# Shaping a nanobody against the iron-sulfur cluster insertion protein ErpA

This site on the bacterial iron-sulfur cluster insertion protein ErpA posed a problem of mixed chemistry. Hydrophobic and acidic side chains lay close together across a helix, neighboring strands and loops, so a binder had to cover nonpolar surface without stripping water from charges it could not satisfy.

Target sequence: MTLKVTDKAAELLREIKEELAEAPDQTLRLVQREGSFELAFDEAREGDQVYHSEGIPVLLVSPSVADLLANATIDVEETDQGPRLTLSTSE

Starting nanobody (VHH) sequence: QLQLQESGPGLVKPSETLSLTCTVSGGSGINNIYYYGWIRQPPGKGLEWIGHILYGIIVRYNPSLENRVTISVDTSKNQFSLKLSSVTAADTAVYYCARSKRRSRYFDHRGQGTLVTVSS

Backbone model:
């Protein structure tokens, strides 16, 4: 199993990158910190699993994080206050 | 009316973790339109940006602090937090929580501030 990123999530990640990245080679990385996950801009590294939206890299996942999240999905929840990224684990 | 209020211990021992919480009340609470973050002012110095969080999950940290800092959100409580590990006397400062719009470089709301002293 591999971490799934829905098309909606990949598109939102692309929009965030376009708005907030400080350089073209900065892409959001999924980072584990103290029992939770966060996203931080980083450069791609050899071995990363790379997700794309319309040919643009939008998410970097290290091999170790990819192993931890093999049954997870990154998706978008629409809320009264706008779209929100979610991370859920398998059923 | 929107209010941001810092809470946490005012005294922290060297090498321990500074932990603060900001409670957001009024307005729409915590949402994905705004960055939520922390700044601090050491005695006799200017304001230093610590970091911020957007969408409850996307972070940027001051590079000089990034190995020691974590910012997180609890949306169910309308709270976000700061943890700064391995503190020294240099981390003594007034700490403020703050909000800014996504494309603004300026905070539009800031808490009253809380003094945290790092001392044996």
């Amino acid at each position: 199993m591999t971490l799934k990123v829905t098309d909606k999530a990949a598109e939102l990640l692309r929009e965030i990158k376009e708005e907030l990245a400080e350089a073209p080679d900065q892409t959001l990385r999924l980072v584990q910190r103290e029992g939770s996950f966060e996203l931080a801009f980083d450069e791609a590294r050899e071995g990363d699993q790379v997700y794309h939206s319309e040919g643009i890299p939008v998410l970097l996942v290290s091999p170790s994080v990819a192993d931890l999240l093999a049954n997870a999905t990154i998706d978008v929840e629409e809320t009264d206050q706008g779209p929100r990224l979610t991370l859920s684990t398998s059923e | 009316q929107l209010q941001l209020q810092e809470s946490g211990p005012g005294l922290v021992k060297p090498s321990e973790t500074l932990s603060l919480t900001c409670t957001v009340s009024g307005g729409s609470g915590i949402n994905n339109i705004y960055y939520y973050g922390w700044i601090r002012q050491p005695p006799g110095k200017g304001l230093e940006w610590i970091g911020h969080i957007l969408y409850g999950i996307i972070v940027r940290y001051n590079p000089s602090l990034e190995n020691r800092v974590t910012i997180s959100v609890d949306t169910s409580k309308n709270q976000f937090s700061l943890k700064l590990s391995s503190v020294t006397a240099a981390d003594t400062a007034v700490y403020y929580c703050a909000r800014s719009k996504r494309r603004s470089r300026y905070f539009d709301h800031r808490g009253q501030g809380t003094l945290v002293t790092v001392s044996s």

Every structure and every effect on binding described here was computed, not measured. Residues were numbered sequentially along each chain, without an antibody numbering scheme. Each mutant was made from, and compared with, the best binder so far, called the incumbent.

## 1. I58L/Y61L

In silico, the affinity of I58L/Y61L declined relative to the starting design, which remained the incumbent. In the binder's CDR2, I58 had rested against target I16 and L39, while Y61 had no steady partner. The mutant could not be placed reliably on the target. Leucine's different branching may have fitted poorly, although the two mutations were not separated.

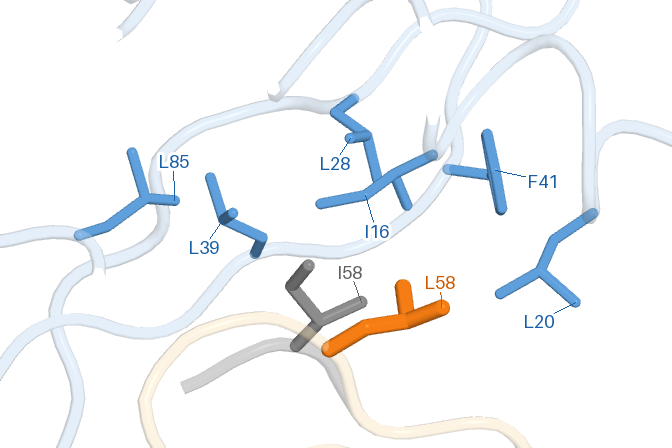
Binder mutation I58L is shown with target I16, L28 and L39, with the old side chain gray, the new one orange and target residues blue. In every panel, a dashed line is a polar contact in that particular model; the discussion ignores those that don't recur across predictions.

## 2. N32S/I57G

Carrying N32S/I57G, the binder was predicted to attach far less firmly, and the pair was dropped. Binder N32, in CDR1, had touched target G82 and hydrogen-bonded to the backbone of target P83, while binder I57 had only grazed target L39. With both side chains cut back, no dependable binding mode emerged, and either loss could have been responsible.

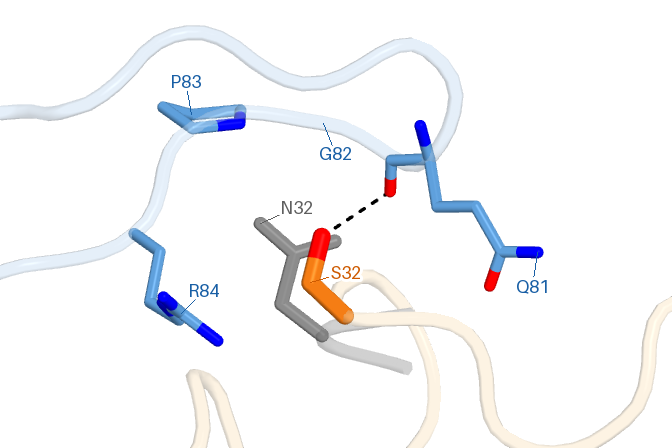
Binder mutation N32S is shown with target Q81, G82, P83 and R84.

## 3. I33D

According to the model, I33D likely enhanced binding, and this mutant became the incumbent. Neither residue at this CDR1 position touched the target steadily, so direct contacts did not explain the gain. Elsewhere, binder Y61 and E66 gained contacts with target R33, binder R103 gained a salt bridge to target E19, and binder N32 lost its packing against target G82. The effect was presumably indirect.

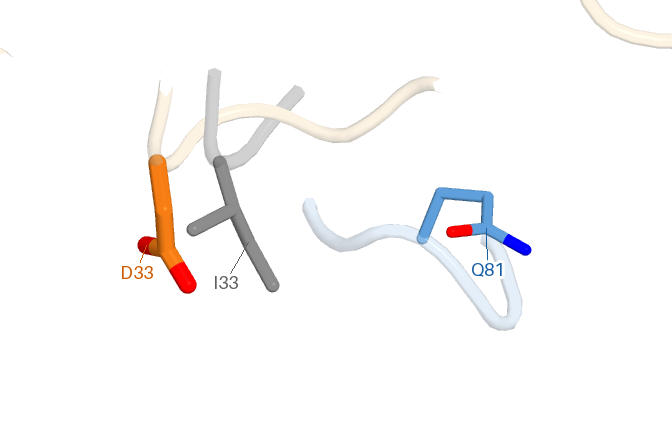
Binder mutation I33D is shown with target Q81.

## 4. G56W/I58M

When G56W/I58M was modeled, the complex was greatly destabilized, and the incumbent stood. Binder G56 had made no steady contact, whereas I58 had nestled among target I16, L28 and L39. The mutant had no well-defined placement. A bulky indole may have crowded the interface, or flexible methionine may have filled the hydrophobic patch less snugly.

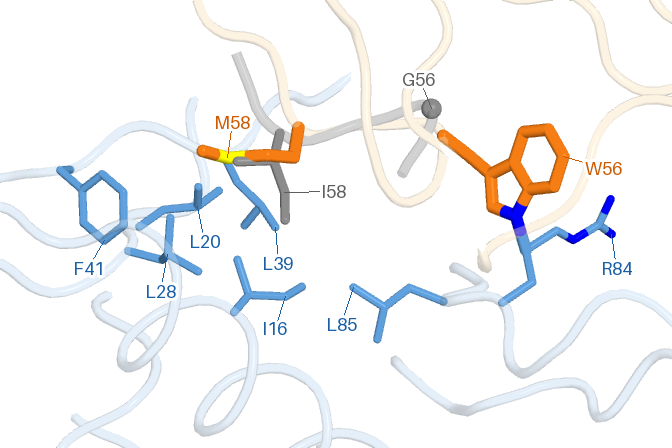
Binder mutations G56W/I58M are shown with target I16, L28, L39 and R84.

## 5. R60N/Y61D

For R60N/Y61D, the predicted change in binding was a large decrease, and neither mutation was kept. Binder R60 had hydrogen-bonded to the backbone of target L20 and lain against target E22 and F41, while binder Y61 had engaged target R33 and E38. In the mutant, N60 bonded to target E38 and L39, and D61 met target F41.

The binder shifted. Its N32 gained contacts with target Q81 and G82, but I57 lost its backbone bond to target L39, and I58 left target I16 and L28. The new contacts apparently could not repay these losses.

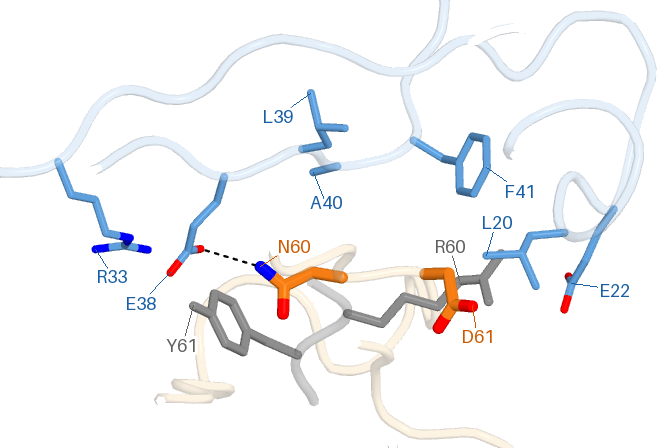
Binder mutations R60N/Y61D are shown with target L20, E22, R33, E38, L39 and F41.

## 6. Y55F/I57G

The computed affinity of Y55F/I57G fell far below that of the incumbent, which was retained. Binder Y55 had leaned on target I16, and binder I57 had lain along target E38 and L39, pairing backbones with the latter. The mutant, lacking a hydroxyl at 55 and a whole side chain at 57, could not be positioned with confidence. Suspicion fell on I57G, which it shared with mutant 2.

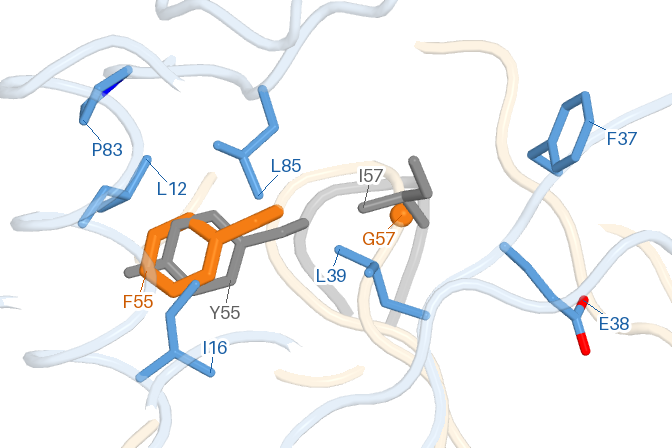
Binder mutations Y55F/I57G are shown with target I16, E38 and L39.

## 7. I57G

With I57G alone, the binder was expected to hold far less firmly, and the incumbent stayed. This one mutation sufficed to leave the binding mode uncertain. Glycine could in principle still bond to the backbone of target L39, but it offered no packing and much more flexibility. Isoleucine, being β-branched, probably also favored the extended shape needed to pair with a strand.

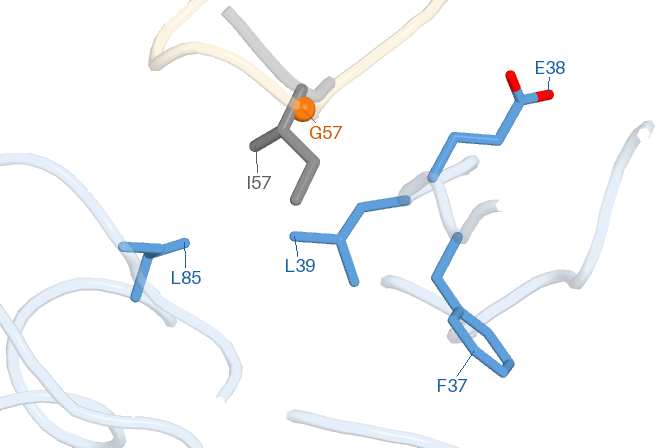
Binder mutation I57G is shown with target F37, E38, L39 and L85.

## 8. R102H

The model indicated that R102H likely diminished binding severely, so it was discarded. In the binder's CDR3, R102 had formed a salt bridge with E19 on the target helix, and the mutant found no convincing orientation. Histidine, shorter and mostly uncharged at neutral pH, was presumably a poor partner for that carboxylate.

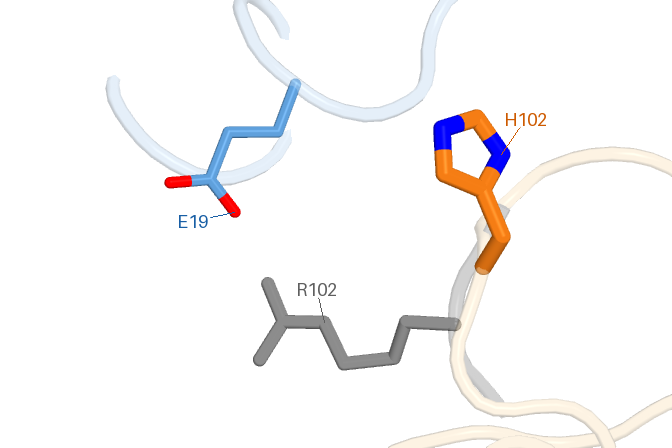
Binder mutation R102H is shown with target E19.

## 9. N32I/Y55M/R60Y

Modeling N32I/Y55M/R60Y gave a much less stable complex, leaving the incumbent in place. Binder N32 had bonded to the backbone of target Q81 and P83, Y55 had covered target I16, and R60 had reached target L20, E22 and F41. No reliable arrangement remained. An amide, a ring and a charge were replaced at once, so none could be singled out.

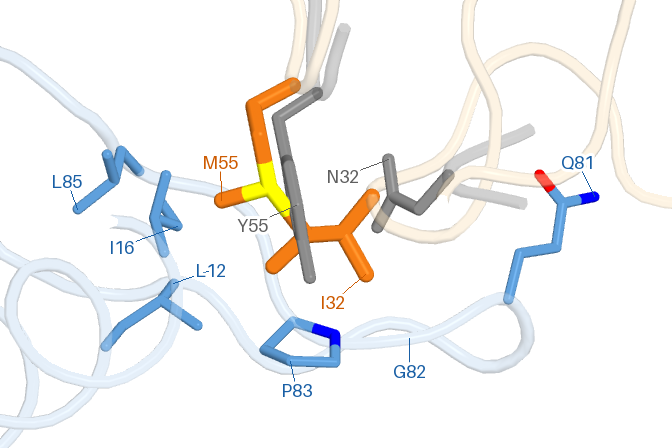
Binder mutations N32I/Y55M are shown with target I16, Q81, G82 and P83.

## 10. G56F/R60K

The computed change in binding for G56F/R60K was an increase, and both mutations were carried forward. Binder F56 lay against target Q81 and R84, where glycine had offered nothing. K60 exchanged arginine's packing and backbone hydrogen bond for a salt bridge with target E22. Binder I30 and N78 also gained hydrogen bonds to target Q81, and binder T75 to target R84. The added ring, the charge pair or both could have supplied the benefit.

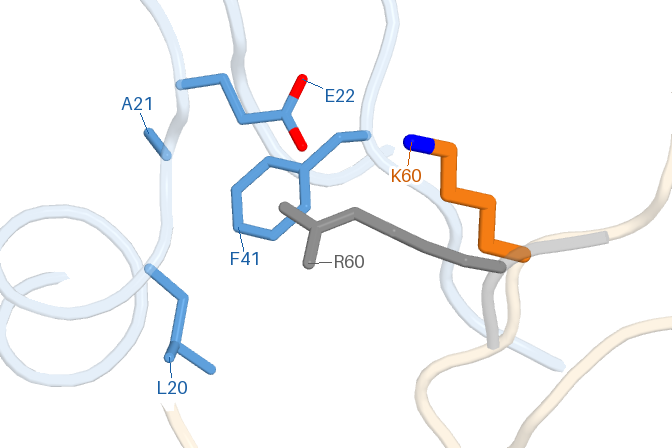
Binder mutation R60K is shown with target L20, A21, E22 and F41.

## 11. L54Y/I58V

In silico, L54Y/I58V improved on the incumbent's affinity and replaced it. Binder residue 54 still touched target L20, and V58 kept isoleucine's partners, target I16, L28 and L39, so the contacts left the gain unexplained. Valine did preserve the β-branching that leucine and methionine lacked, which may be why it was accommodated.

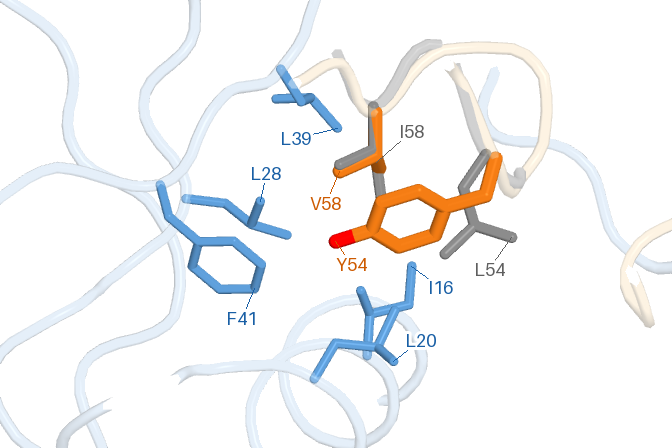
Binder mutations L54Y/I58V are shown with target I16, L20, L28 and L39.

## 12. Y54L/K60N

Carrying Y54L/K60N, the binder was predicted to attach much more weakly, and the mutant was set aside. Binder L54 still met target L20, but N60 lost the salt bridge to target E22 and merely brushed target F41. Earlier incumbents had carried leucine at 54, so losing the long, cationic side chain at 60 seemed the likelier cause, consistent with mutant 5.

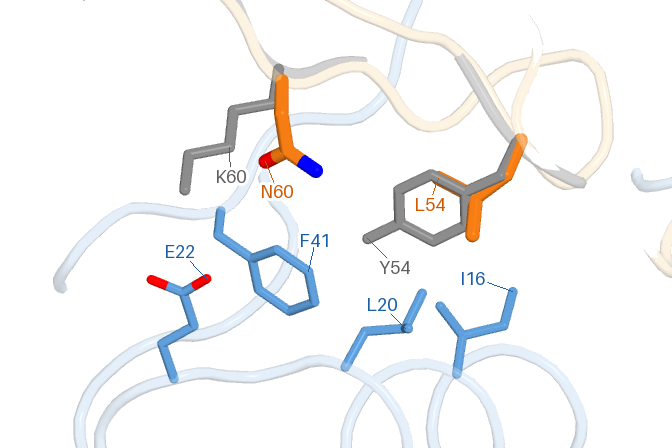
Binder mutations Y54L/K60N are shown with target L20, E22 and F41.

## 13. V59G/R103T

By the model's account, V59G/R103T likely weakened binding greatly, and it was not adopted. Binder V59 had rested on target E38 and paired backbones with target L39, whereas binder R103 had scarcely reached target E19. The mutant's placement was uncertain. Glycine may have loosened the CDR2 strand, though the lost charge at 103 could also have mattered.

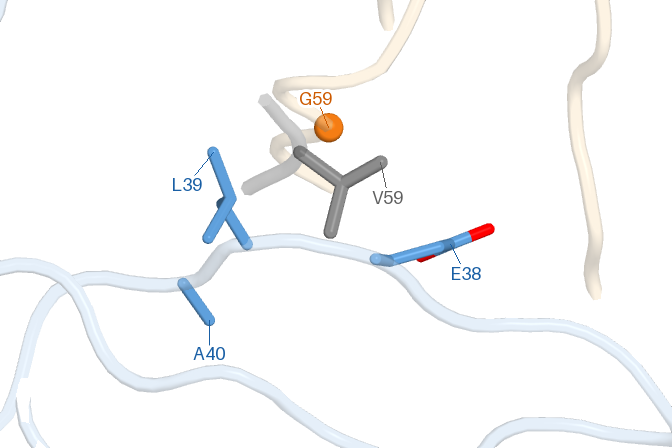
Binder mutation V59G is shown with target E38, L39 and A40.

## 14. Y54F/K60R/R102K

When Y54F/K60R/R102K was modeled, the complex was stabilized, giving a new incumbent. Binder F54 kept target L20 and added target F41. R60 retained the salt bridge to target E22, lay against that residue and target F41, and hydrogen-bonded to the backbone of target L20, as its broad guanidinium group allowed. K102 preserved the salt bridge to target E19 and also touched target L20. All three conservative mutations added contacts, so the credit could not be divided.

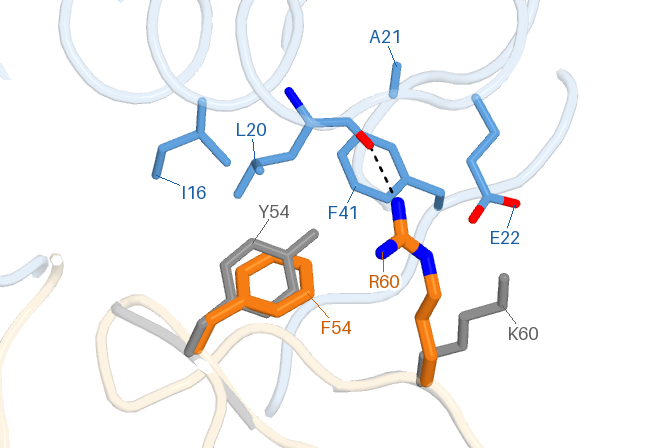
Binder mutations Y54F/K60R are shown with target L20, E22 and F41.

## 15. S100G/K102R

For S100G/K102R, predicted binding increased, and the mutant became the incumbent. Binder residue 100 had no steady contact before or after, and R102 kept the salt bridge to target E19 while giving up target L20. Binder Y35 also left target L20, while binder N31 and N32 gained contacts with the target loop at Q81 and G82. Glycine may have let CDR3 settle differently, but the local contacts did not account for the result.

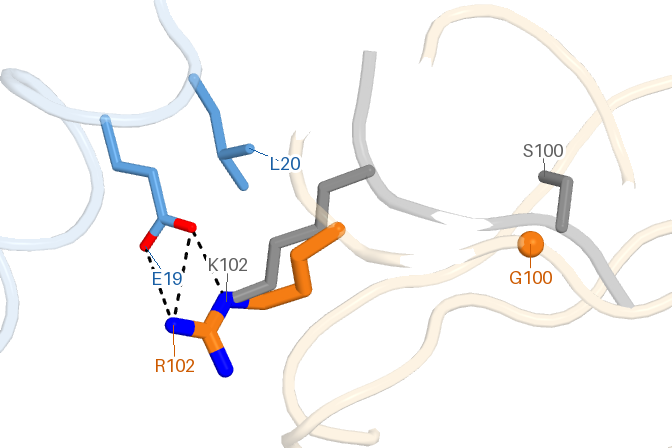
Binder mutations S100G/K102R are shown with target E19 and L20.

## 16. V59G/R102H

The computed affinity of V59G/R102H declined relative to the incumbent, which was kept. Binder G59 retained the backbone bond to target L39 but lost its packing on target E38. H102 still touched target E19, with a hydrogen bond replacing the salt bridge. Binder V58 traded target I16 for target F41, and binder T70 met target E34. Both mutations had appeared in larger losses, suggesting that this background cushioned them.

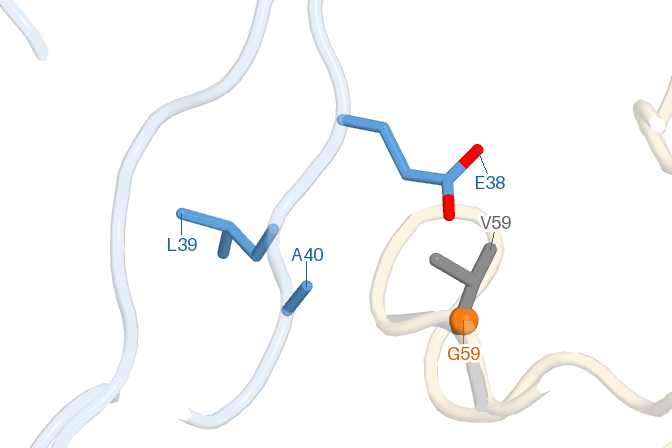
Binder mutation V59G is shown with target E38, L39 and A40.

## 17. Y55R/R102Y

With Y55R/R102Y, the binder was expected to attach far less firmly, and the incumbent stood. Binder Y55 had covered target I16 and L20 and hydrogen-bonded to target E19. R55 kept target I16 and formed a salt bridge with target E19, but lost target L20, while Y102 exchanged its position's salt bridge for a hydrogen bond. Binder R105 gained a salt bridge to target E22, and binder N32 and T75 lost some contacts with the target loop despite one new hydrogen bond. Charge pairing alone was evidently insufficient, and its placement probably mattered.

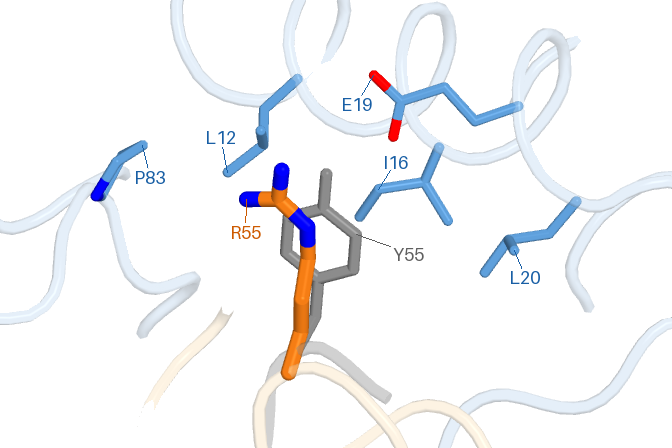
Binder mutation Y55R is shown with target I16, E19 and L20.

## The final design and what ErpA wanted

The best design was mutant 15, which differed from the start by I33D/L54F/G56F/I58V/S100G. It was predicted to bind far better than the start, with a confidently modeled interface.

Final sequence: QLQLQESGPGLVKPSETLSLTCTVSGGSGINNDYYYGWIRQPPGKGLEWIGHIFYFIVVRYNPSLENRVTISVDTSKNQFSLKLSSVTAADTAVYYCARGKRRSRYFDHRGQGTLVTVSS

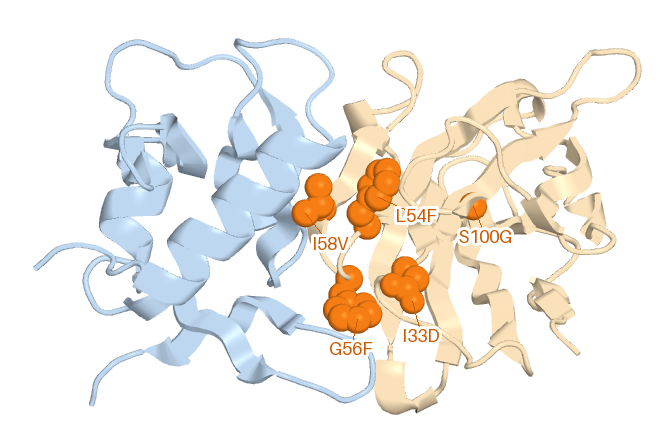
The whole final complex is shown with the target pale blue, the binder pale orange and side chains that differ from the start as orange spheres.

The predictions favored an interface built around CDR2. Binder residues 57 and 59 paired backbones with target L39, while residue 58 sat among target I16, L28 and L39, and β-branched hydrophobic side chains suited all three. The best design flanked this strand with aromatic rings: F54 and Y55 on the target helix, and F56 against target Q81 and R84. Binder Y61 hydrogen-bonded to target E38.

Around this core, the predictions favored arginine or lysine at binder positions 60 and 102, facing target E22 and E19 respectively. Binder N32 supplied hydrogen bonds to the target backbone at Q81 and P83, and aspartate at binder position 33 helped without a steady contact of its own.

The clearest things to avoid were glycine at 57 and histidine at 102, each tested alone. On evidence from combined mutations only, the predictions also disfavored glycine at 59, leucine or methionine at 58, uncharged residues at 60, and replacement of binder N32, Y55 or Y61.